Q: How can a binder grip a site where an exposed strand, with backbone groups that need hydrogen-bond partners, runs beside greasy helix faces and charged loops?

A: It has to reconcile polar and nonpolar chemistry at close quarters. Here the target is an iron chaperone from Shewanella algae, and the binder is a nanobody. All structures are computed, and every statement about binding is a prediction from a modelled interface, not a measurement.

Q: These are the sequences, each numbered sequentially rather than by an antibody scheme.

Target: MSNSDLKSSEVDDYISAQSADVRKVLEELRSVIWKSAPYICELMNYNIPAFALVEGGKREKQIMIAGYKKHVGFYPHPDVIEEFKNSYRASNTQKVLFNFL

Starting nanobody: QVQLVESGGGSVQPGGSLRLSCVVSGYDISKNYFGWFRQVPGKGLEWVSGIDGKNGKTYYADSVKGRFTISQDNAKNTVYLQMNSLKPEDTAMYYCAAGEMLSPLFEFMDYWGKGTQVTVSS

Structure prediction before any mutation:
């Protein structure tokens, strides 16, 4: 199974529809998520981008992201969050957030 | 552990009002950011409103400004969403969430309630 089979054109379309500033942040988040876990499968959940950390993973095994008019949301599940928060606190906040997941 | 429990949903006619409550346990609301989100059937999850528990500063999506008010009661460890002048377009499952506002442009939400249904119909 190739990485192209695990990416979603619906996620591509969602991100492409955002304003330039929001799109740039979402693209960076997508990249960080792909680099931070051994398995990622993209899907739409709640009609926003989701990244399953295991094959067939449900919300509790997913990270979701969203773009809004003036900001971006990052919505990992609590089980993922605990590890991510520790990495976040150990590093420089805003710029480094995108390199820890 | 951390729990967020929404209540106050229901059915109302257009122009009506509802107040949603989010009772928080295991988490200090005076130190964290809270948000209300909703999902309209067939649409993506939408941020509605947020409150910074440390300073009480509030934030609203353009679609709800002037109609909705977020607030907190630290004594009850509870966050509220007062919804006035409700429209059919506000029909959705509403979720309370807790996390951090890392900047005015970036929110990080890690704890979520199970939601409460709001239905606005004539």
């Amino acid at each position: 199974m190739s990485n192209s089979d695990l990416k979603s054109s619906e996620v591509d379309d969602y991100i492409s529809a955002q304003s330039a500033d929001v799109r740039k942040v979402l693209e960076e988040l997508r990249s960080v998520i792909w680099k931070s876990a051994p398995y990622i499968c993209e899907l739409m959940n709640y009609n926003i981008p989701a990244f399953a950390l295991v094959e067939g993973g449900k919300r509790e095994k997913q990270i979701m992201i969203a773009g809004y008019k003036k900001h971006v949301g990052f919505y990992p599940h609590p089980d993922v969050i605990e590890e991510f928060k520790n990495s976040y606190r150990a590093s420089n906040t805003q710029k480094v957030l995108f390199n820890f997941l | 552990q951390v729990q967020l429990v929404e209540s106050g949903g229901g059915s109302v006619q257009p122009g009506g009002s509802l107040r949603l409550s989010c009772v928080v346990s295991g988490y200090d609301i005076s130190k964290n950011y809270f948000g209300w989100f909703r999902q309209v059937p067939g649409k993506g999850l939408e941020w509605v409103s947020g409150i910074d528990g440390k300073n009480g500063k509030t934030y609203y999506a353009d679609s709800v400004k002037g109609r909705f008010t977020i607030s907190q009661d630290n004594a009850k460890n509870t966050v509220y969403l007062q919804m006035n002048s409700l429209k059919p377009e506000d029909t959705a499952m509403y979720y309370c969430a807790a996390g951090e506002m890392l900047s005015p442009l970036f929110e990080f939400m890690d704890y979520w309630g199970k939601g409460t249904q709001v239905t606005v119909s004539s």

How do they meet?

A: The nanobody's CDR3 loop, where all the swaps fall, pairs its backbone with the target's strand at V72 and F74. Its framework lies against target Y46, Y68, H71 and Y75, and its D62 forms a salt bridge with target K69. This starting design is the current lead, and each new design is built on and compared with whichever one holds that place.

Q: What does F108->G do?

A: Predicted binding is reduced, and the swap is dropped. The phenylalanine rests against target F74, P76, I81, F84 and K85. Glycine probably gives up that nonpolar cover and loosens the loop, but the variant cannot be placed reliably, so its contacts are unknown.

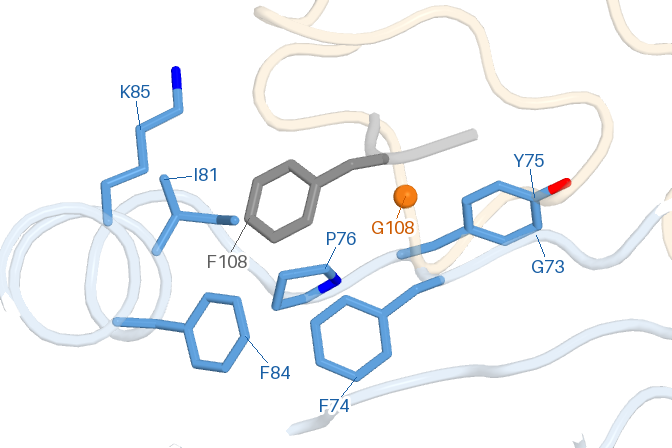
F108->G overlaid on the earlier design's pose near target F74, P76 and I81, with the old side chain gray, the new residue orange and target residues blue. Throughout, dashed lines are the polar contacts of just the one model drawn; some don't hold up in repeat predictions, and the text doesn't count them.

Q: And D110->Y?

A: It is predicted to strengthen binding greatly, and this design becomes the current lead. Both residues touch target I81, so the partner stays the same. An aromatic ring plausibly suits that greasy helix side chain better than a carboxylate, which is costly to shield from water.

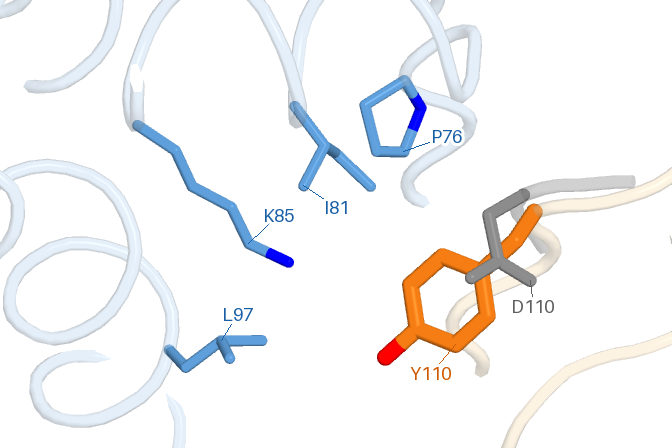
D110->Y with target P76, I81, K85 and L97.

Q: How does F106->E fare?

A: Predicted binding is sharply reduced, so phenylalanine stays. Its ring sits among target L29, V72, F74 and F100, whereas glutamate reaches only V25 and V72. The likely cost is a charge placed in a hydrophobic pocket.

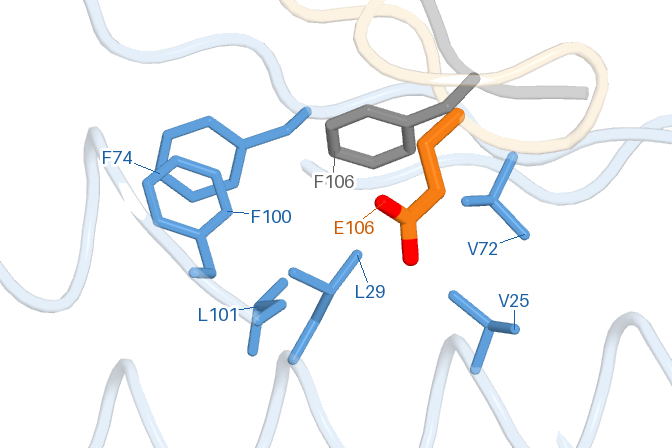
F106->E with target V25, L29, V72, F74 and F100.

Q: What about F106->L?

A: Predicted binding is unchanged, and the current lead stands. Leucine keeps only target V72 of the ring's partners, while binder E107 gains a hydrogen bond to target H71. A smaller uncharged side chain can apparently suffice here.

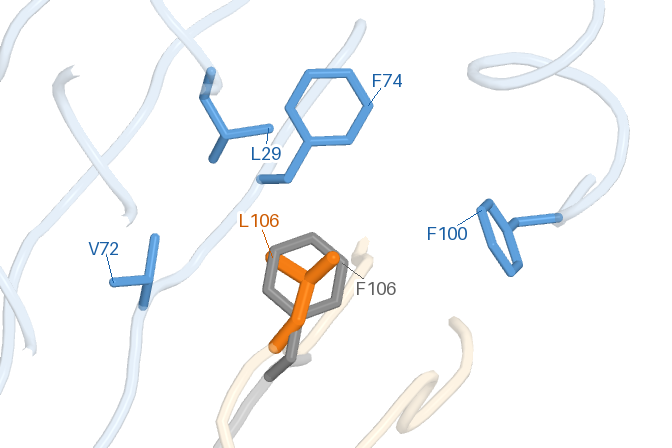
F106->L with target L29, V72, F74 and F100.

Q: What happens with L105->V?

A: This leaves predicted binding about the same and is not kept. Valine preserves leucine's backbone hydrogen bond to target V72 and adds a contact with H71, to no evident benefit.

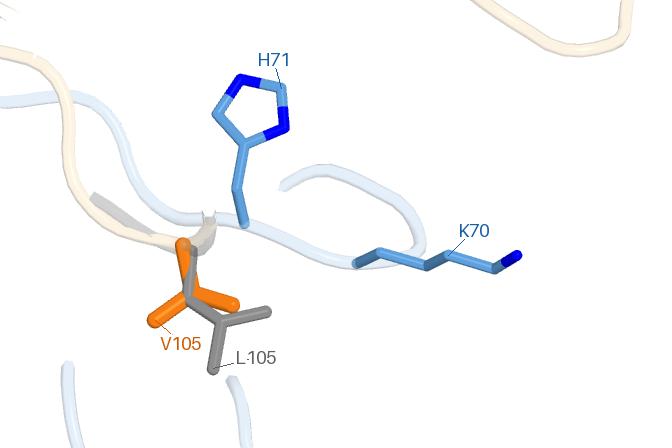
L105->V with target K70 and H71.

Q: And M109->A?

A: The swap is predicted to weaken binding, so methionine remains. Both residues bond to the backbone of target F74 and touch Y75, and binder E107 and F108 even gain contacts. That does not explain the loss, though alanine may simply cover less of the tyrosine ring.

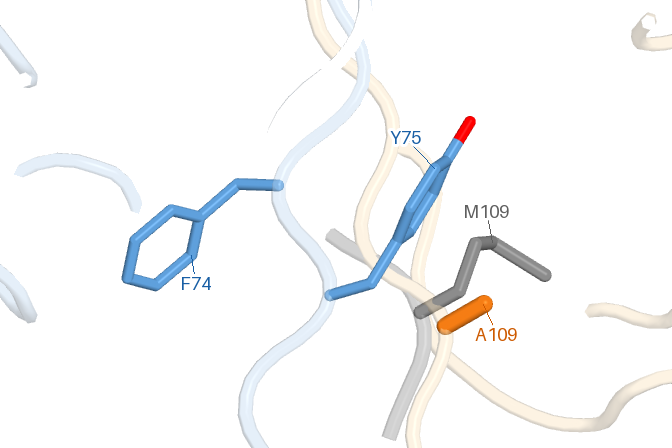
M109->A with target F74 and Y75.

Q: What comes of L105->F?

A: Predicted binding is improved, making this the current lead, with Y110 retained. The backbone bond to target V72 persists, and the ring now lies against V22, V25, K70, H71 and V72. Binder F106 also reaches target L101. Filling the space between helix and strand may help, although contacts alone cannot establish the cause.

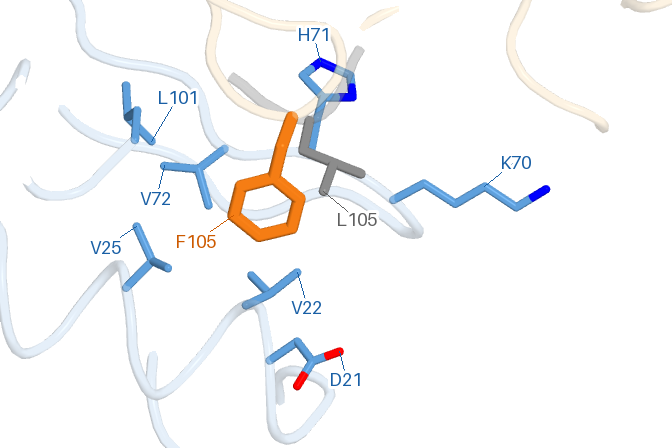
L105->F with target V22, V25, K70, H71 and V72.

Q: How about F106->I?

A: Predicted binding is reduced, and the swap is discarded. Phenylalanine meets target L29, V72, F74 and L101, but isoleucine only grazes V72. Binder F105 picks up target D21, yet the shorter, branched residue seems to fit the pocket poorly in this version of the loop.

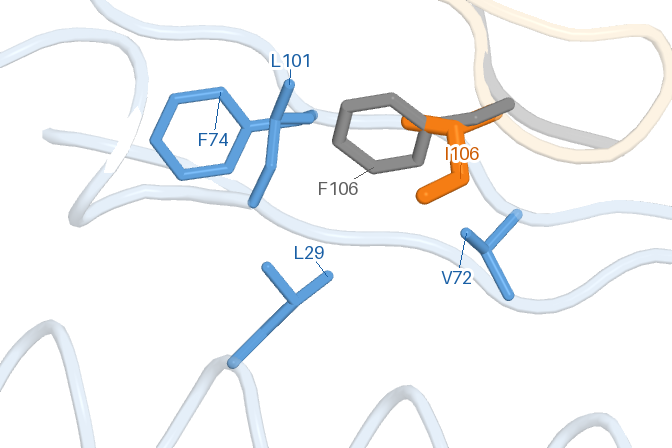
F106->I with target L29, V72, F74 and L101.

Q: What does E107->S do?

A: It is predicted to weaken binding greatly, so glutamate stays. Serine keeps the backbone bonds to target V72 and F74, but loses glutamate's contacts with H71 and Y75, including a hydrogen bond to Y75. It is presumably too short to span the face of the strand.

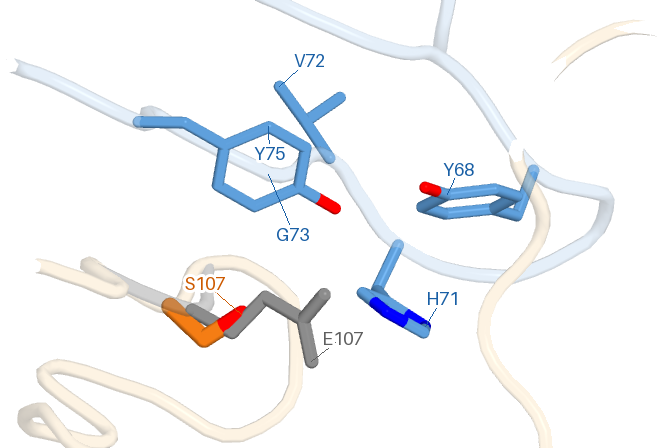
E107->S with target H71, V72, G73 and Y75.

Q: And P104->V?

A: Predicted binding is unchanged, and the swap is left behind. Proline and valine alike only brush target K70 and H71, so there seems little at stake.

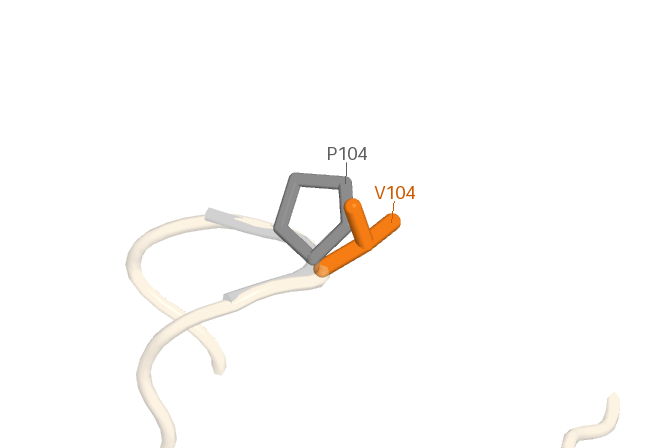
P104->V, with no target residue near enough to be drawn.

Q: What about Y111->W?

A: Predicted binding holds level, and tyrosine is retained. Either ring rests on target P78. Aromatic faces commonly stack well on proline, and the larger one finds no new partner.

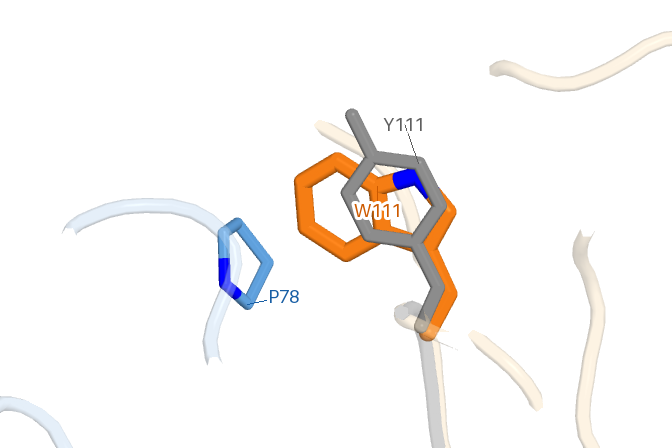
Y111->W with target P78.

Q: How does F106->Y turn out?

A: Predicted binding is about the same, so the current lead stands. Tyrosine trades target L29, V72, F74 and L101 for V25 and F100, while binder E107 loses its close packing against target Y75. The pocket appears to tolerate a repositioned ring.

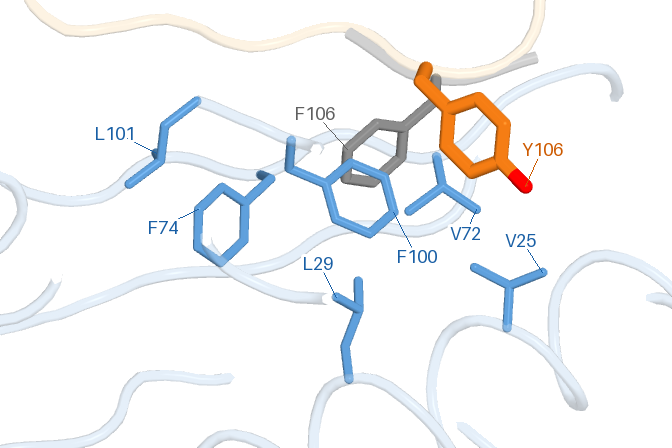
F106->Y with target V25, L29, V72, F74, F100 and L101.

Q: And F105->E?

A: Predicted binding is unchanged, and F105 is kept. Glutamate holds the backbone bond to target V72 but gives up all the ring's packing, including that against V22 and V25. The contacts do not explain why this costs nothing, which cautions against crediting the earlier gain to packing alone.

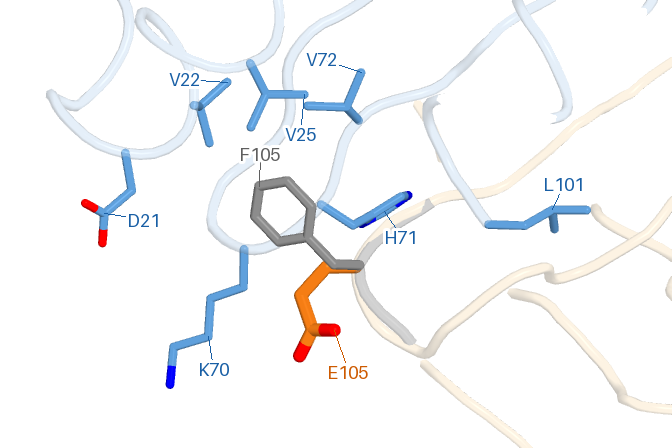
F105->E with target D21, V22, V25, K70, H71 and V72.

Q: What follows from E107->F?

A: Predicted binding is greatly reduced, and the swap is dropped. Phenylalanine keeps the backbone bonds and touches target H71, but loses both the contact and the hydrogen bond with Y75. Bulk apparently cannot replace glutamate's polar tip.

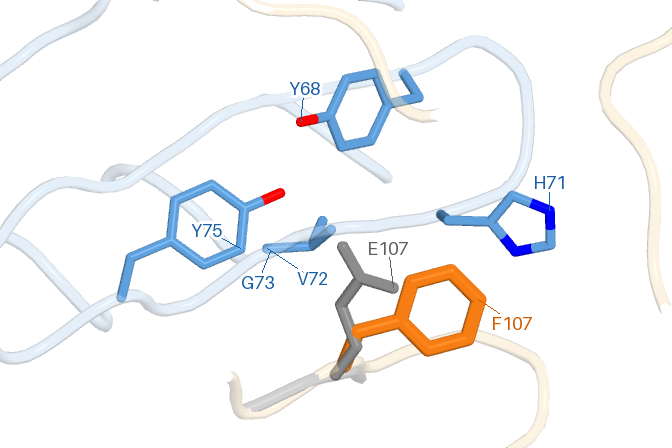
E107->F with target Y68, H71 and Y75.

Q: And E107->L?

A: Leucine is predicted to weaken binding, though less severely, and glutamate again stays. It too keeps the backbone bonds and target H71 while losing Y75. The missing hydrogen bond is common to all these replacements and is a likely cause, but it does not explain why leucine costs less.

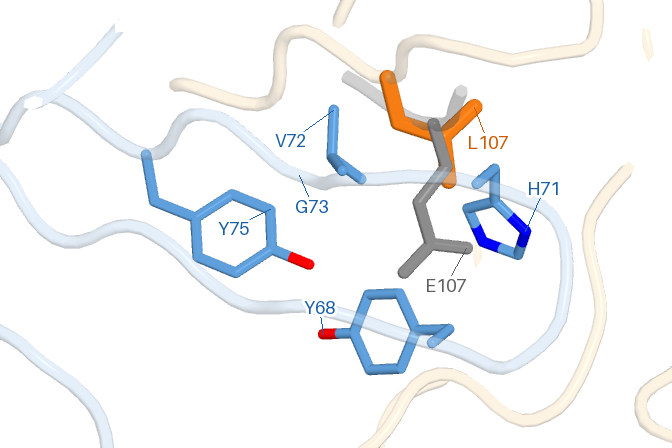
E107->L with target H71, G73 and Y75.

Q: What does P104->L do?

A: There is no appreciable change in predicted binding, so proline remains. Leucine also just skims target K70 and H71, suggesting that this position lies at the margin of the interface.

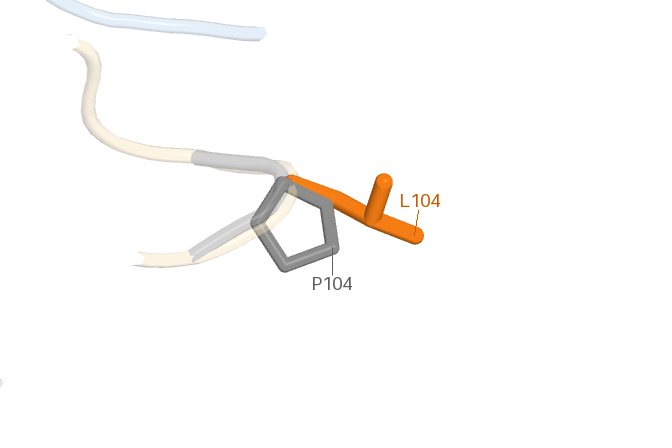
P104->L, with no target residue within drawing range.

Q: How does F108->I fare?

A: Predicted binding is improved, and this design, still carrying F105 and Y110, becomes the current lead. The phenylalanine by now touches only target F74 and P76, and isoleucine keeps both. Binder F37 gains target Y68, binder E107 gains G73, and binder F106 exchanges L101 for F100. Beta-branched residues favor an extended backbone, so isoleucine may steady the strand pairing in a way glycine would not.

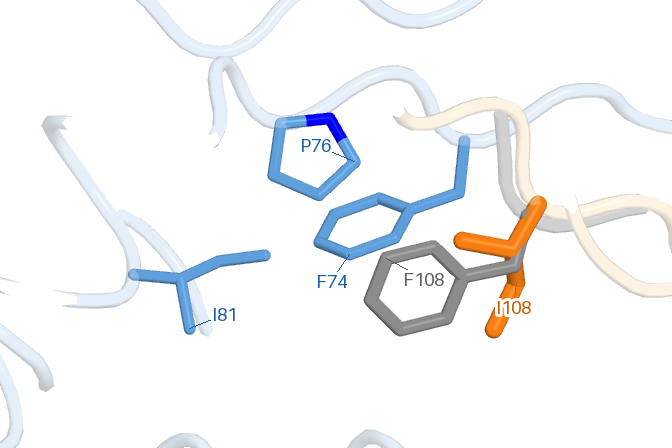
F108->I with target F74, P76 and I81.

Q: What does F106->I do on this background?

A: Predicted binding is unchanged, and the swap is not adopted. Of target L29, V72, F74 and F100, isoleucine retains only F100. The same swap was unfavorable beside binder F108, so its effect seems to depend on the surrounding loop, in a way the contacts do not settle.

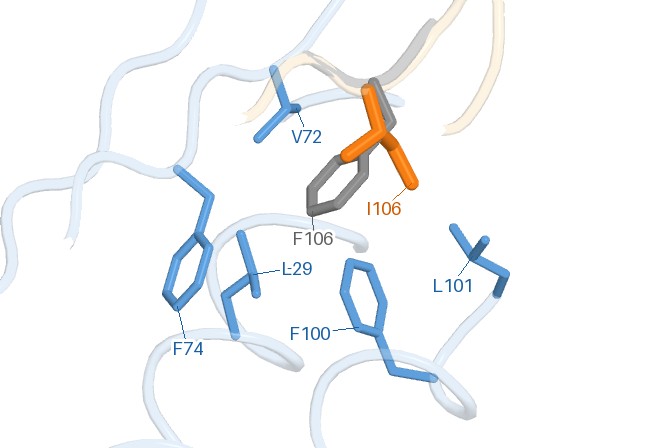
F106->I with target L29, V72, F74, F100 and L101.

Q: And F106->Y here?

A: Predicted binding stays about the same, as does the current lead. Tyrosine keeps target L29 and F74, exchanges V72 and F100 for L101, and hydrogen-bonds to the backbone of L97. Binder L102 loses target L101, and the gains and losses may cancel.

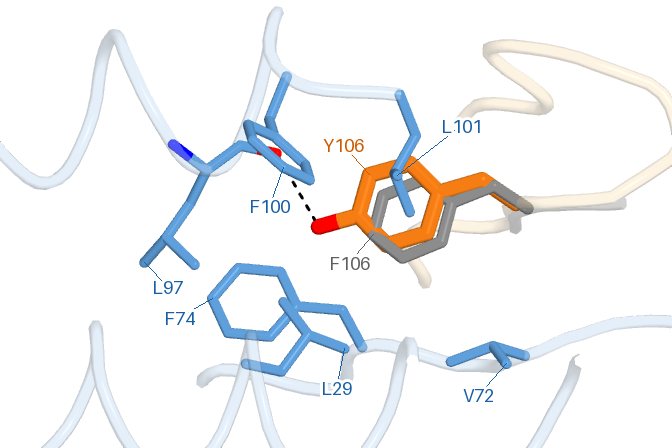
F106->Y with target L29, F74, L97, F100 and L101.

Q: Which design is best overall?

A: The one combining D110->Y, L105->F and F108->I. Its predicted binding is greatly improved over the start, and its interface is modelled with confidence.

Final nanobody: QVQLVESGGGSVQPGGSLRLSCVVSGYDISKNYFGWFRQVPGKGLEWVSGIDGKNGKTYYADSVKGRFTISQDNAKNTVYLQMNSLKPEDTAMYYCAAGEMLSPFFEIMYYWGKGTQVTVSS

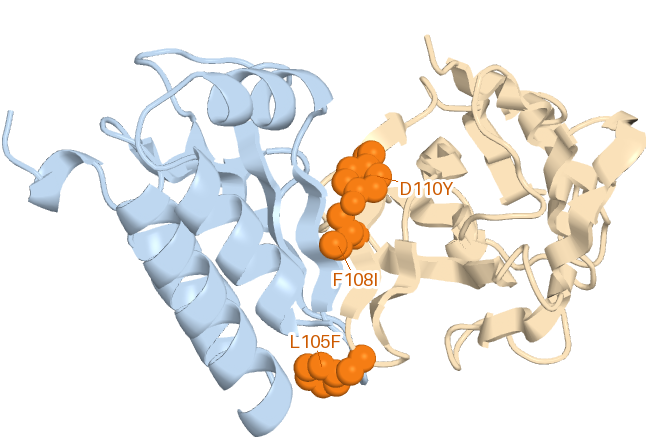
The whole final complex, with the target pale blue, the binder pale orange and the side chains that differ from the start as orange spheres.

Q: What does this target want from a binder?

A: The predictions favor a loop that pairs with the backbone of target V72 and F74 through binder positions 105, 107 and 109, with glutamate at 107 to hydrogen-bond to target Y75. Around that core, they prefer tyrosine to aspartate at binder 110, against target P76 and I81, isoleucine at 108, and methionine to alanine at 109.

Binder 106 suits an uncharged, largely hydrophobic residue, with phenylalanine or tyrosine holding up across backgrounds. At 105, phenylalanine is favored over leucine, though glutamate does about as well. Positions 104 and 111 tolerate the swaps tried, and the framework contacts persist but are untested.

The predictions argue against glutamate at binder 106, glycine at 108, and serine or a hydrophobic residue at 107. They also show that extra contacts do not reliably mean stronger predicted binding.